Notebook on a nanobody against a Parcubacteria ubiquitin-like domain

One exposed phenylalanine, on a strand of the target, sits at the center of this notebook. The target is a ubiquitin-like domain-containing protein from the Parcubacteria group, and the binder is a nanobody of 119 residues. The structures were all predicted, and the binding verdicts derive from interface scores computed on them, not from measurements.

Target sequence: MNEEDMRKMAEDMSKISGVPKPVFLKIQYDGELQKITGKAEHSMFISEGATFSYLLHNIFIEYPEIAKRYSPGTLGFCIDGVPPKMHTPLFAGDTIIFSVPFHYSPE

Starting nanobody: QVQLVESGGGLVQAGGSLRLSCAASGITFSSTINGWYRQAPGKERELVAGISGSRGNTYYADSVKGRFTISRDNAKNTVYLQMNSLKPEDTAVYYCAALQLGIDPGPYWGQGTQVTVSS

The predicted pose of the binder on its target:
């Protein structure tokens, strides 16, 4: 997937009236969450100004096993080194890092 | 797997009409943002018309306003471009495009359908 093509198409599609500007995000997962997602990262388009809770909802729809194993209050989240709140607005270029809390590694 | 397939292109005389169709599988158009792009020889691909997924709001490039109409049939998962009062300047390969908000949003493209308008 070409990031420049995604950005250009998001700009084009923002010309449609009544639709908030689509913005591009990157989602990254720690090693434990990768066992569920099967990937270290992926892209996501959201409407500009959507909150962190909207992002969580979409992640939990795609990866319901994360929601089954972890409540939102037990997962670690970070945007540019700062933990977000549920109402934190999201902007183009944000990278959201998902992690599990420190866990007992049985290896 | 997302697949977009355009149809309805062809050769038409100036002043004539064509209707393009874009049928989808692997994606539900009622929840996407769709666009028709065109690319003429030697020119960059340009957005011609767009339609929103949830409310059906539309956009048209100035060069086609009043002549082209984008529409969507959610039951058939198909987006249309009705092209009226065609001009030689409308000659291009027309591409259906889709962007789904959320995870793995695309962009998704069809392979294109040629429209040729003779004078």

Residues are numbered sequentially along each chain. The phenylalanine is the target's Phe45. In the starting model, the binder's third loop (CDR3) lay against it: Leu99, Leu101 and Pro105 packed on its surface, and Gly102 formed a backbone-to-backbone hydrogen bond with it. Next to them, Ile103 filled a pocket lined by the target's His42, Met44, Ile59 and Glu62. Pro107 covered Met1, Met6 and Met9, while Asp104 paired with Lys39. CDR2 reached the target's Lys15, Ile16 and Ser17 through Tyr59 and Asn57. From the framework, Tyr37 hydrogen-bonded to Asp12. Each step below edited the incumbent, the best design so far.

1. The edit was Y59R, in CDR2. Tyr59 had packed on the target's Lys15 and Ile16. The variant was predicted to bind more weakly, and the incumbent stayed. The model gave no reliable placement for Arg59, so its contacts can't be read. A likely cost is the new positive charge near Lys15, which is also positive.

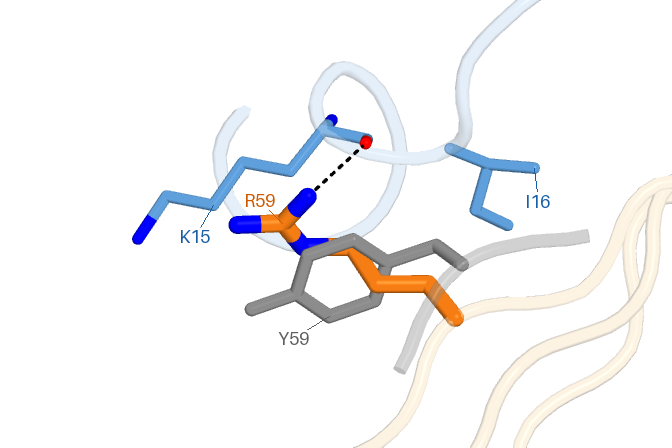
Y59R, with the old side chain in gray, the new one in orange and the target's Lys15 and Ile16 in blue. Here and below, any dashes link polar atoms that lie close in one sampled model; only those that persist from model to model count as bonds in the text.

2. Two edits came together: G50Y in CDR2, where Gly50 only grazed the target's Ile16, and G102R in CDR3, where Gly102 held its backbone hydrogen bond to Phe45. The pair was predicted to bind far more weakly, so the incumbent was unchanged. Neither new side chain had a trustworthy position. Both edits put a large side chain where there had been none, and crowding is a plausible cause, but the step can't say which edit did the harm.

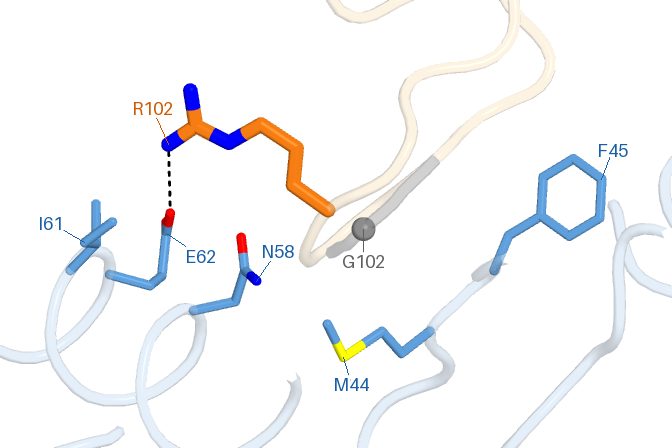
G102R beside the target's Met44, Phe45, Asn58, Ile61 and Glu62.

3. N57L and G102M were made together. Asn57, in CDR2, had used its side chain to hydrogen-bond to the backbone of the target's Ser17; Gly102 again supplied the backbone bond to Phe45. This variant was predicted to bind more weakly and was set aside. Its pose was too uncertain to show new contacts. Leucine can't make the hydrogen bond that asparagine's side chain made, which may be part of the loss, with G102M as the other suspect.

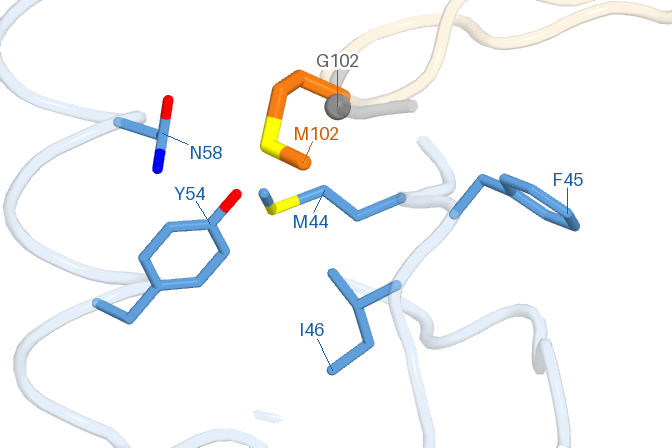
G102M beside the target's Met44, Phe45, Ile46, Tyr54 and Asn58.

4. Next came G102S with G106A, both in CDR3. Gly102 bonded to Phe45 through its backbone, and Gly106 lightly touched the target's Met1 and Met6. Weaker binding was predicted, and the incumbent held. With no dependable pose, the contacts don't explain the result. Both replacements are small, so if size was the problem, this part of the loop has little room to spare.

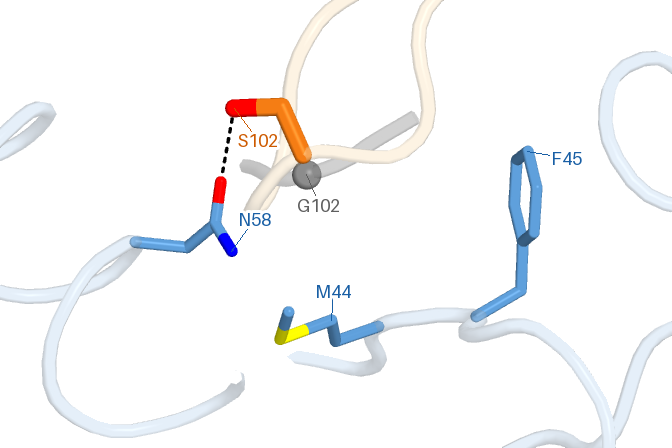
G102S beside the target's Met44, Phe45 and Asn58.

5. G35I in CDR1 was paired with I103E in CDR3. Gly35 scarcely met the target's Met13, whereas Ile103 packed on His42, Met44, Ile59 and Glu62. The result was predicted to bind far more weakly; the incumbent remained. No confident arrangement emerged for either new residue. Glutamate would bring a negative charge to a largely greasy pocket that already holds the negative Glu62, a probable source of trouble, though G35I was not tested apart from it.

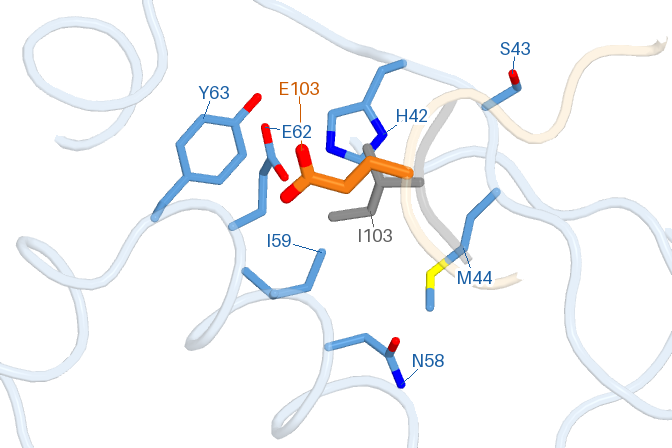
I103E, laid onto the earlier design's pose, with the target's His42, Ser43, Met44, Asn58, Ile59, Glu62 and Tyr63.

6. The edits were T58F in CDR2 and L101V in CDR3. Thr58 had brushed the target's Ile16 and Ser17, and Leu101 had packed on Phe45. Predicted binding was about as tight as before, so the incumbent was kept. Phe58 made the same slight contacts, Val101 still packed on Phe45, and the binder's Tyr37 newly packed on Met13. Valine, though smaller, is still hydrophobic, which probably suits Phe45 well enough.

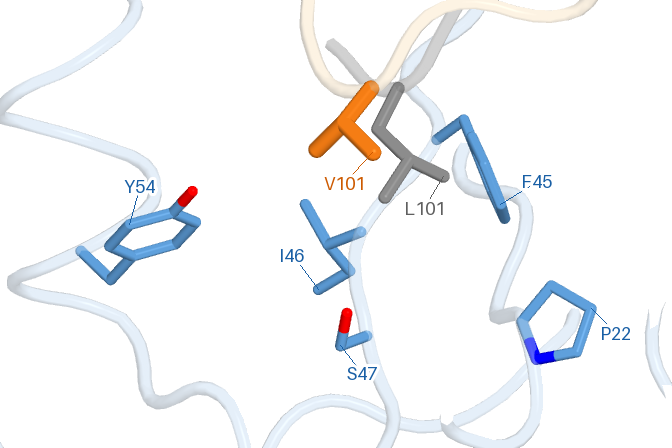
L101V beside the target's Pro22, Phe45, Ile46, Ser47 and Tyr54.

7. D104R and G106A were both CDR3 edits. Asp104 had formed a salt bridge with the target's Lys39, and Gly106 had skimmed Met1 and Met6. The variant was predicted to bind about as tightly as the incumbent, which stayed. Arg104 turned to the opposite charge nearby, packing on Glu62 and forming a salt bridge with it. Ala106 touched only Met6, and lightly. Elsewhere, Leu99 gained Ala10 and Met13, Pro105 gained Met6, and Tyr37 lost its packing on Met9.

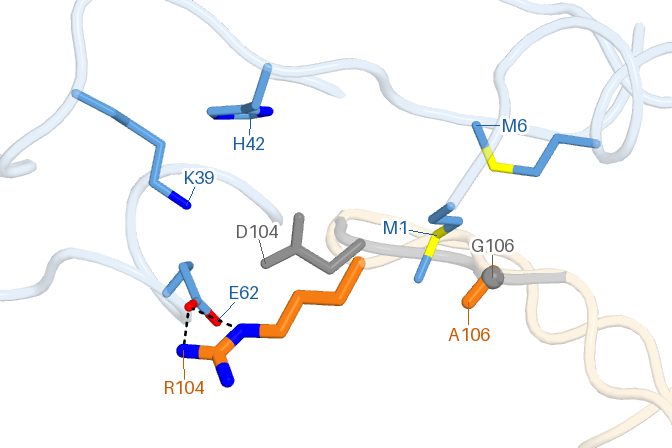
D104R and G106A beside the target's Met1, Met6, Lys39, His42 and Glu62.

8. G50Y returned, this time with I103Y. Gly50 made only slight contact with the target's Ile16, while Ile103 filled the pocket of His42, Met44, Ile59 and Glu62. The pair was predicted to bind far more weakly, leaving the incumbent in place. Neither tyrosine could be placed with confidence. Tyrosine is bulkier than isoleucine and carries a polar group, so it may fit that pocket poorly, but G50Y could equally be to blame.

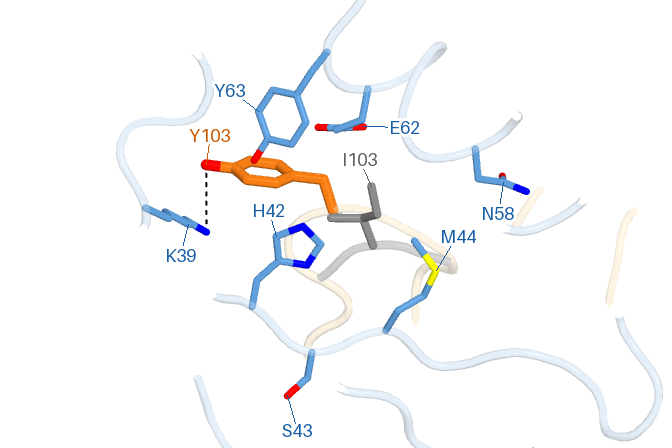
I103Y beside the target's Lys39, His42, Ser43, Met44, Asn58, Glu62 and Tyr63.

9. I51L, in CDR2, was tried alone. Ile51 had just reached the target's Ile16. No real change in binding was predicted, and the incumbent was retained. Leu51 made the same faint contact, as might be expected from two hydrophobic side chains of equal size.

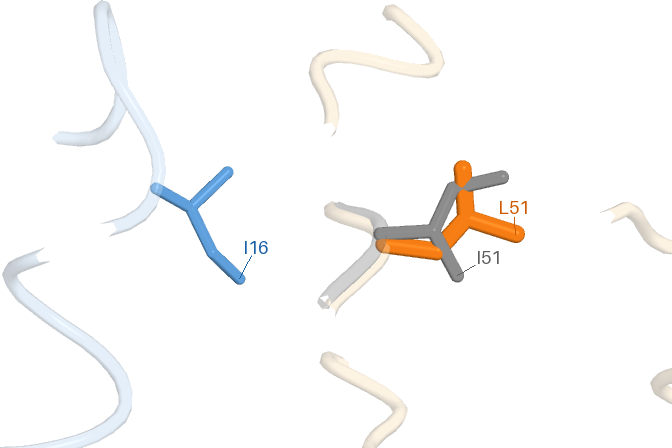
I51L beside the target's Ile16.

10. D104R was now made without a partner, again replacing the aspartate that paired with the target's Lys39. The variant was predicted to bind more tightly and became the incumbent, with Arg104 carried forward. Arg104 formed a salt bridge with Glu62 and packed on it. Ile33 gained Pro22, and Ser52 and Asn57 gained Val19, while Pro105 lost Met44. Since D104R with G106A had only matched the same parent, the alanine at 106 probably cancelled the gain.

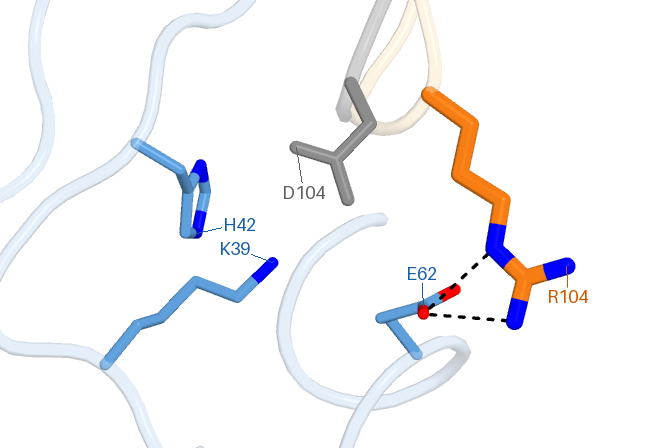
D104R beside the target's Lys39, His42 and Glu62.

11. G50M was joined by G102D. Gly50 still hardly met the target's Ile16, and Gly102 still shared its backbone bond with Phe45. Far weaker binding was predicted, and the incumbent was untouched. The new residues had no dependable pose. Arginine, methionine, serine and now aspartate had all accompanied losses at 102, so the common factor may be the loss of glycine itself, though every one of them had a companion edit.

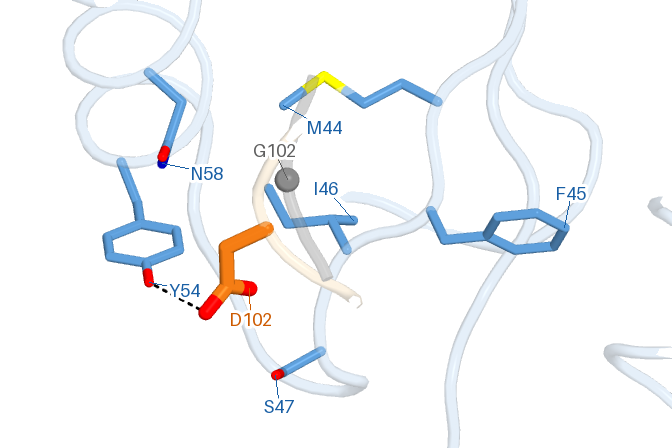
G102D beside the target's Met44, Phe45, Ile46, Ser47, Tyr54 and Asn58.

12. S52L in CDR2 was combined with I103L in CDR3. In the incumbent, Ser52 packed on the target's Val19 and Ile103 on His42 and Glu62. The variant was predicted to bind more weakly and was dropped. Yet Leu52 kept Val19, and Leu103 packed on His42, Met44, Asn58, Ile59 and Glu62, a longer list than before. The contacts don't explain the loss.

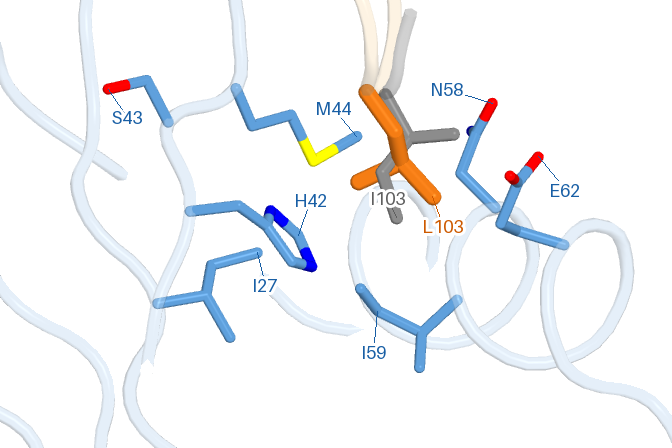
I103L beside the target's Ile27, His42, Ser43, Met44, Asn58, Ile59 and Glu62.

13. I51L came back together with P107G. Ile51 grazed the target's Ile16; Pro107, in CDR3, packed on Met1, Met6 and Met9. The pair was predicted to bind far more tightly, and both edits entered the incumbent. Gly107 only skimmed Met1 and Met6, but Leu99 gained Met6 and Pro105 gained Phe24. Contacts from Ile33 to Pro22, and from Ser52 and Asn57 to Val19, were lost. I51L had been neutral alone in the starting design, which points to P107G; removing a rigid proline may have let the loop settle better.

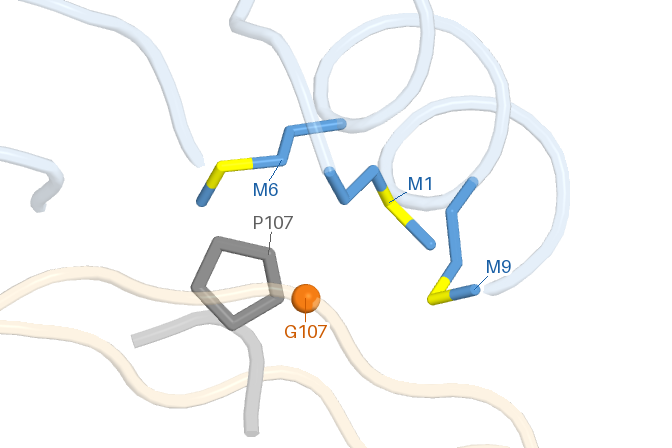
P107G beside the target's Met1, Met6 and Met9.

14. The edits were N34L in CDR1 and G107Q in CDR3. Asn34 barely reached the target's Met13, and Gly107 lightly touched Met1 and Met6. Tighter binding was predicted, so Leu34 and Gln107 were carried forward. Leu34 still only grazed Met13. Gln107 packed on Asp5, Met6 and Met9, and its side chain hydrogen-bonded to the backbone of Asp5. Ile33 regained Pro22, Pro105 gained Met1, and Trp109 lost Met1. The new polar bond is a reasonable explanation, though N34L was not separated from it.

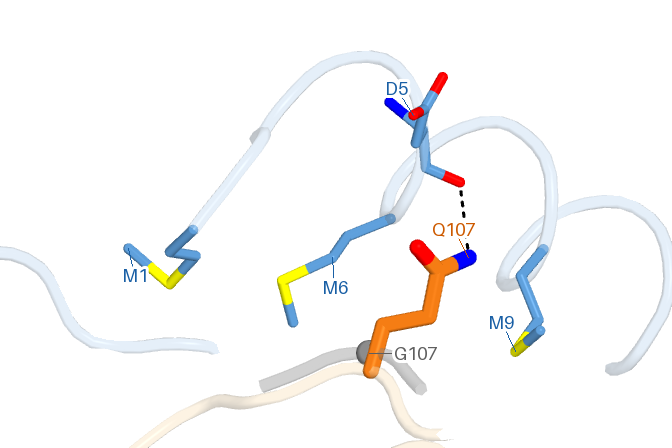
G107Q beside the target's Met1, Asp5, Met6 and Met9.

15. G106S was a single edit in CDR3, at a glycine that made slight contact with the target's Met6. It was predicted to bind far more weakly, and the incumbent stood. Ser106 touched Met6 just as lightly, and Arg104 even gained packing on Glu62. Nothing in the contacts accounts for so large a drop.

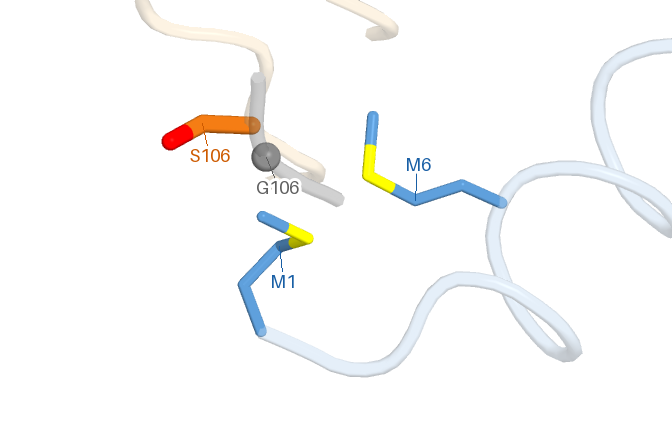
G106S beside the target's Met1 and Met6.

16. L51W and L99E were tried together. Leu51 grazed the target's Ile16, while Leu99, in CDR3, packed on Met6, Met9, Ala10 and Phe45. The variant was predicted to bind far more weakly, and the incumbent was kept. Its pose was not reliable. A charged glutamate is a poor match for that hydrophobic surface, a likely cause, although L51W may have contributed.

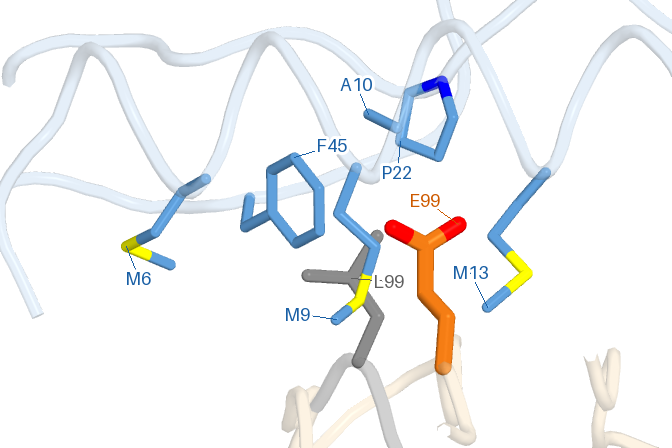
L99E beside the target's Met6, Met9, Ala10, Met13, Pro22 and Phe45.

17. L34I in CDR1 was paired with R55H in CDR2. Leu34 lightly touched the target's Met13, and Arg55 did the same to Gly18. Predicted binding was level with the incumbent, which was retained. Ile34 made the same faint contact, and His55 packed on Val19. That extra contact brought no visible benefit, perhaps because it lies at the edge of the interface.

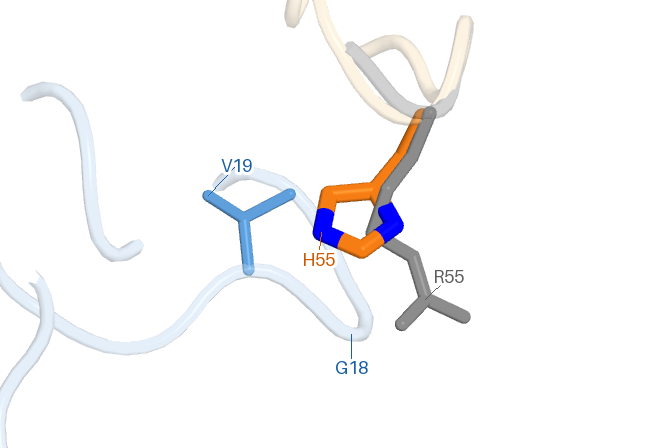
R55H beside the target's Gly18 and Val19.

18. L99G and R104W were both CDR3 edits. Leu99 packed on the target's Met6, Met9, Ala10 and Phe45, and Arg104 held its salt bridge to Glu62. Far weaker binding was predicted, and the incumbent remained. Neither new residue was placed with confidence. Glycine has no side chain to cover the greasy patch, and tryptophan has no charge for Glu62; either loss could matter.

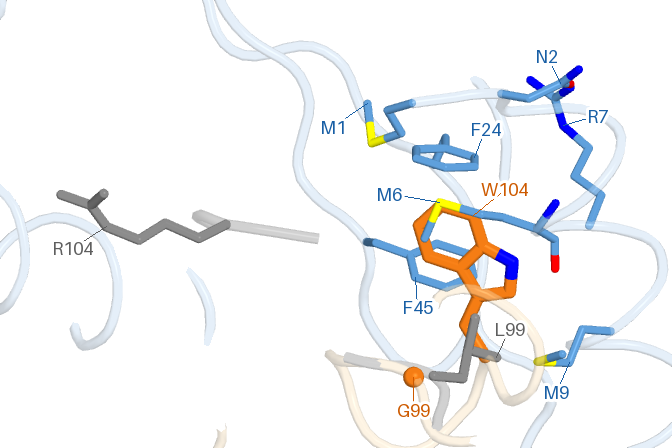
R104W and L99G, laid onto the earlier design's pose, with the target's Met1, Asn2, Met6, Arg7, Met9, Phe24 and Phe45.

19. Y59L in CDR2 was combined with R104S in CDR3. Tyr59 packed on the target's Lys15 and Ile16, and Arg104 was paired with Glu62. The variant was predicted to bind more weakly, so the incumbent was not replaced. Leu59 kept both of its contacts, but Ser104 merely brushed Glu62, and Tyr37 lost its packing on Asp12. The missing salt bridge is the more visible loss, though Y59L can't be cleared.

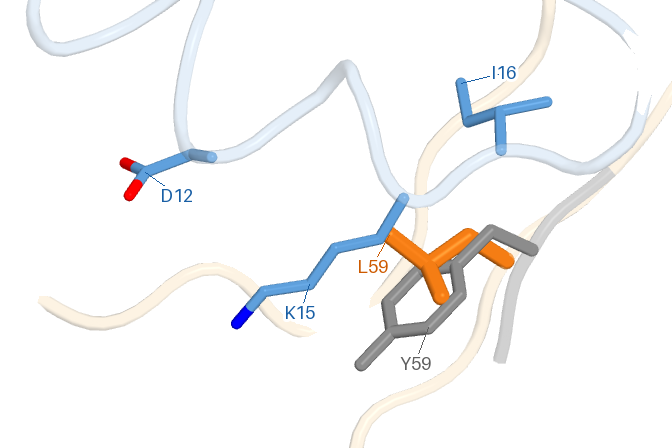
Y59L beside the target's Asp12, Lys15 and Ile16.

The best design was therefore the incumbent from step 14, carrying N34L, I51L, D104R and P107Q relative to the start. It was predicted to bind far more tightly than the starting nanobody, with a confident modelled interface.

Final nanobody: QVQLVESGGGLVQAGGSLRLSCAASGITFSSTILGWYRQAPGKERELVAGLSGSRGNTYYADSVKGRFTISRDNAKNTVYLQMNSLKPEDTAVYYCAALQLGIRPGQYWGQGTQVTVSS

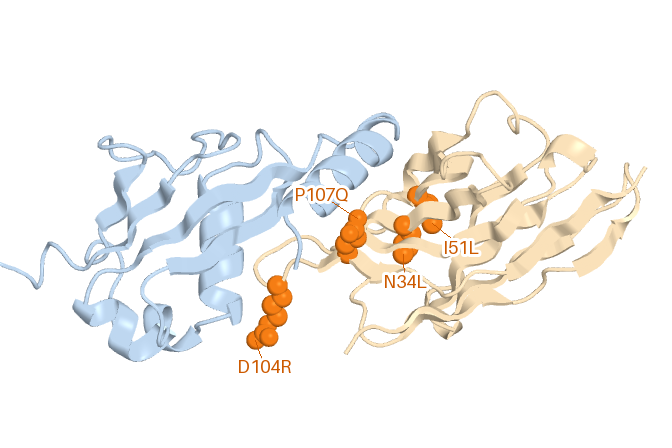
The whole final complex, with the target in pale blue, the binder in pale orange and the side chains that differ from the start as orange spheres.

What this target wants, as far as the predictions show, is a mostly hydrophobic CDR3 with a few well-placed polar contacts. Position 99 favors a leucine over Met6, Met9, Ala10 and Phe45; glutamate and glycine there both came with large predicted losses, each alongside another edit. Position 101 appears to accept leucine or valine against Phe45. Position 103 favors isoleucine in the pocket of His42, Met44, Ile59 and Glu62, since glutamate, tyrosine and leucine all appeared in weaker pairs.

Position 102 is best left as glycine, bonded through its backbone to Phe45; four replacements accompanied losses, none tested alone. Glycine is also the safer choice at 106, where serine alone was predicted to be very costly. At 104, a positive side chain facing Glu62 is favored: arginine helped when tested alone, while serine and tryptophan appeared in weaker pairs. At 107, glutamine reaching the backbone of Asp5 looks better than proline, with some doubt because other edits came along.

In CDR2, the predictions favor tyrosine at 59, and they speak clearly against arginine beside Lys15. Asparagine at 57 is worth keeping for its bond to the backbone of Ser17, and large side chains at 50 are best avoided, though both lessons come only from paired edits. Positions 34 and 51 touch the target lightly and seem to tolerate a swap between leucine and isoleucine, so they offer less to gain than CDR3.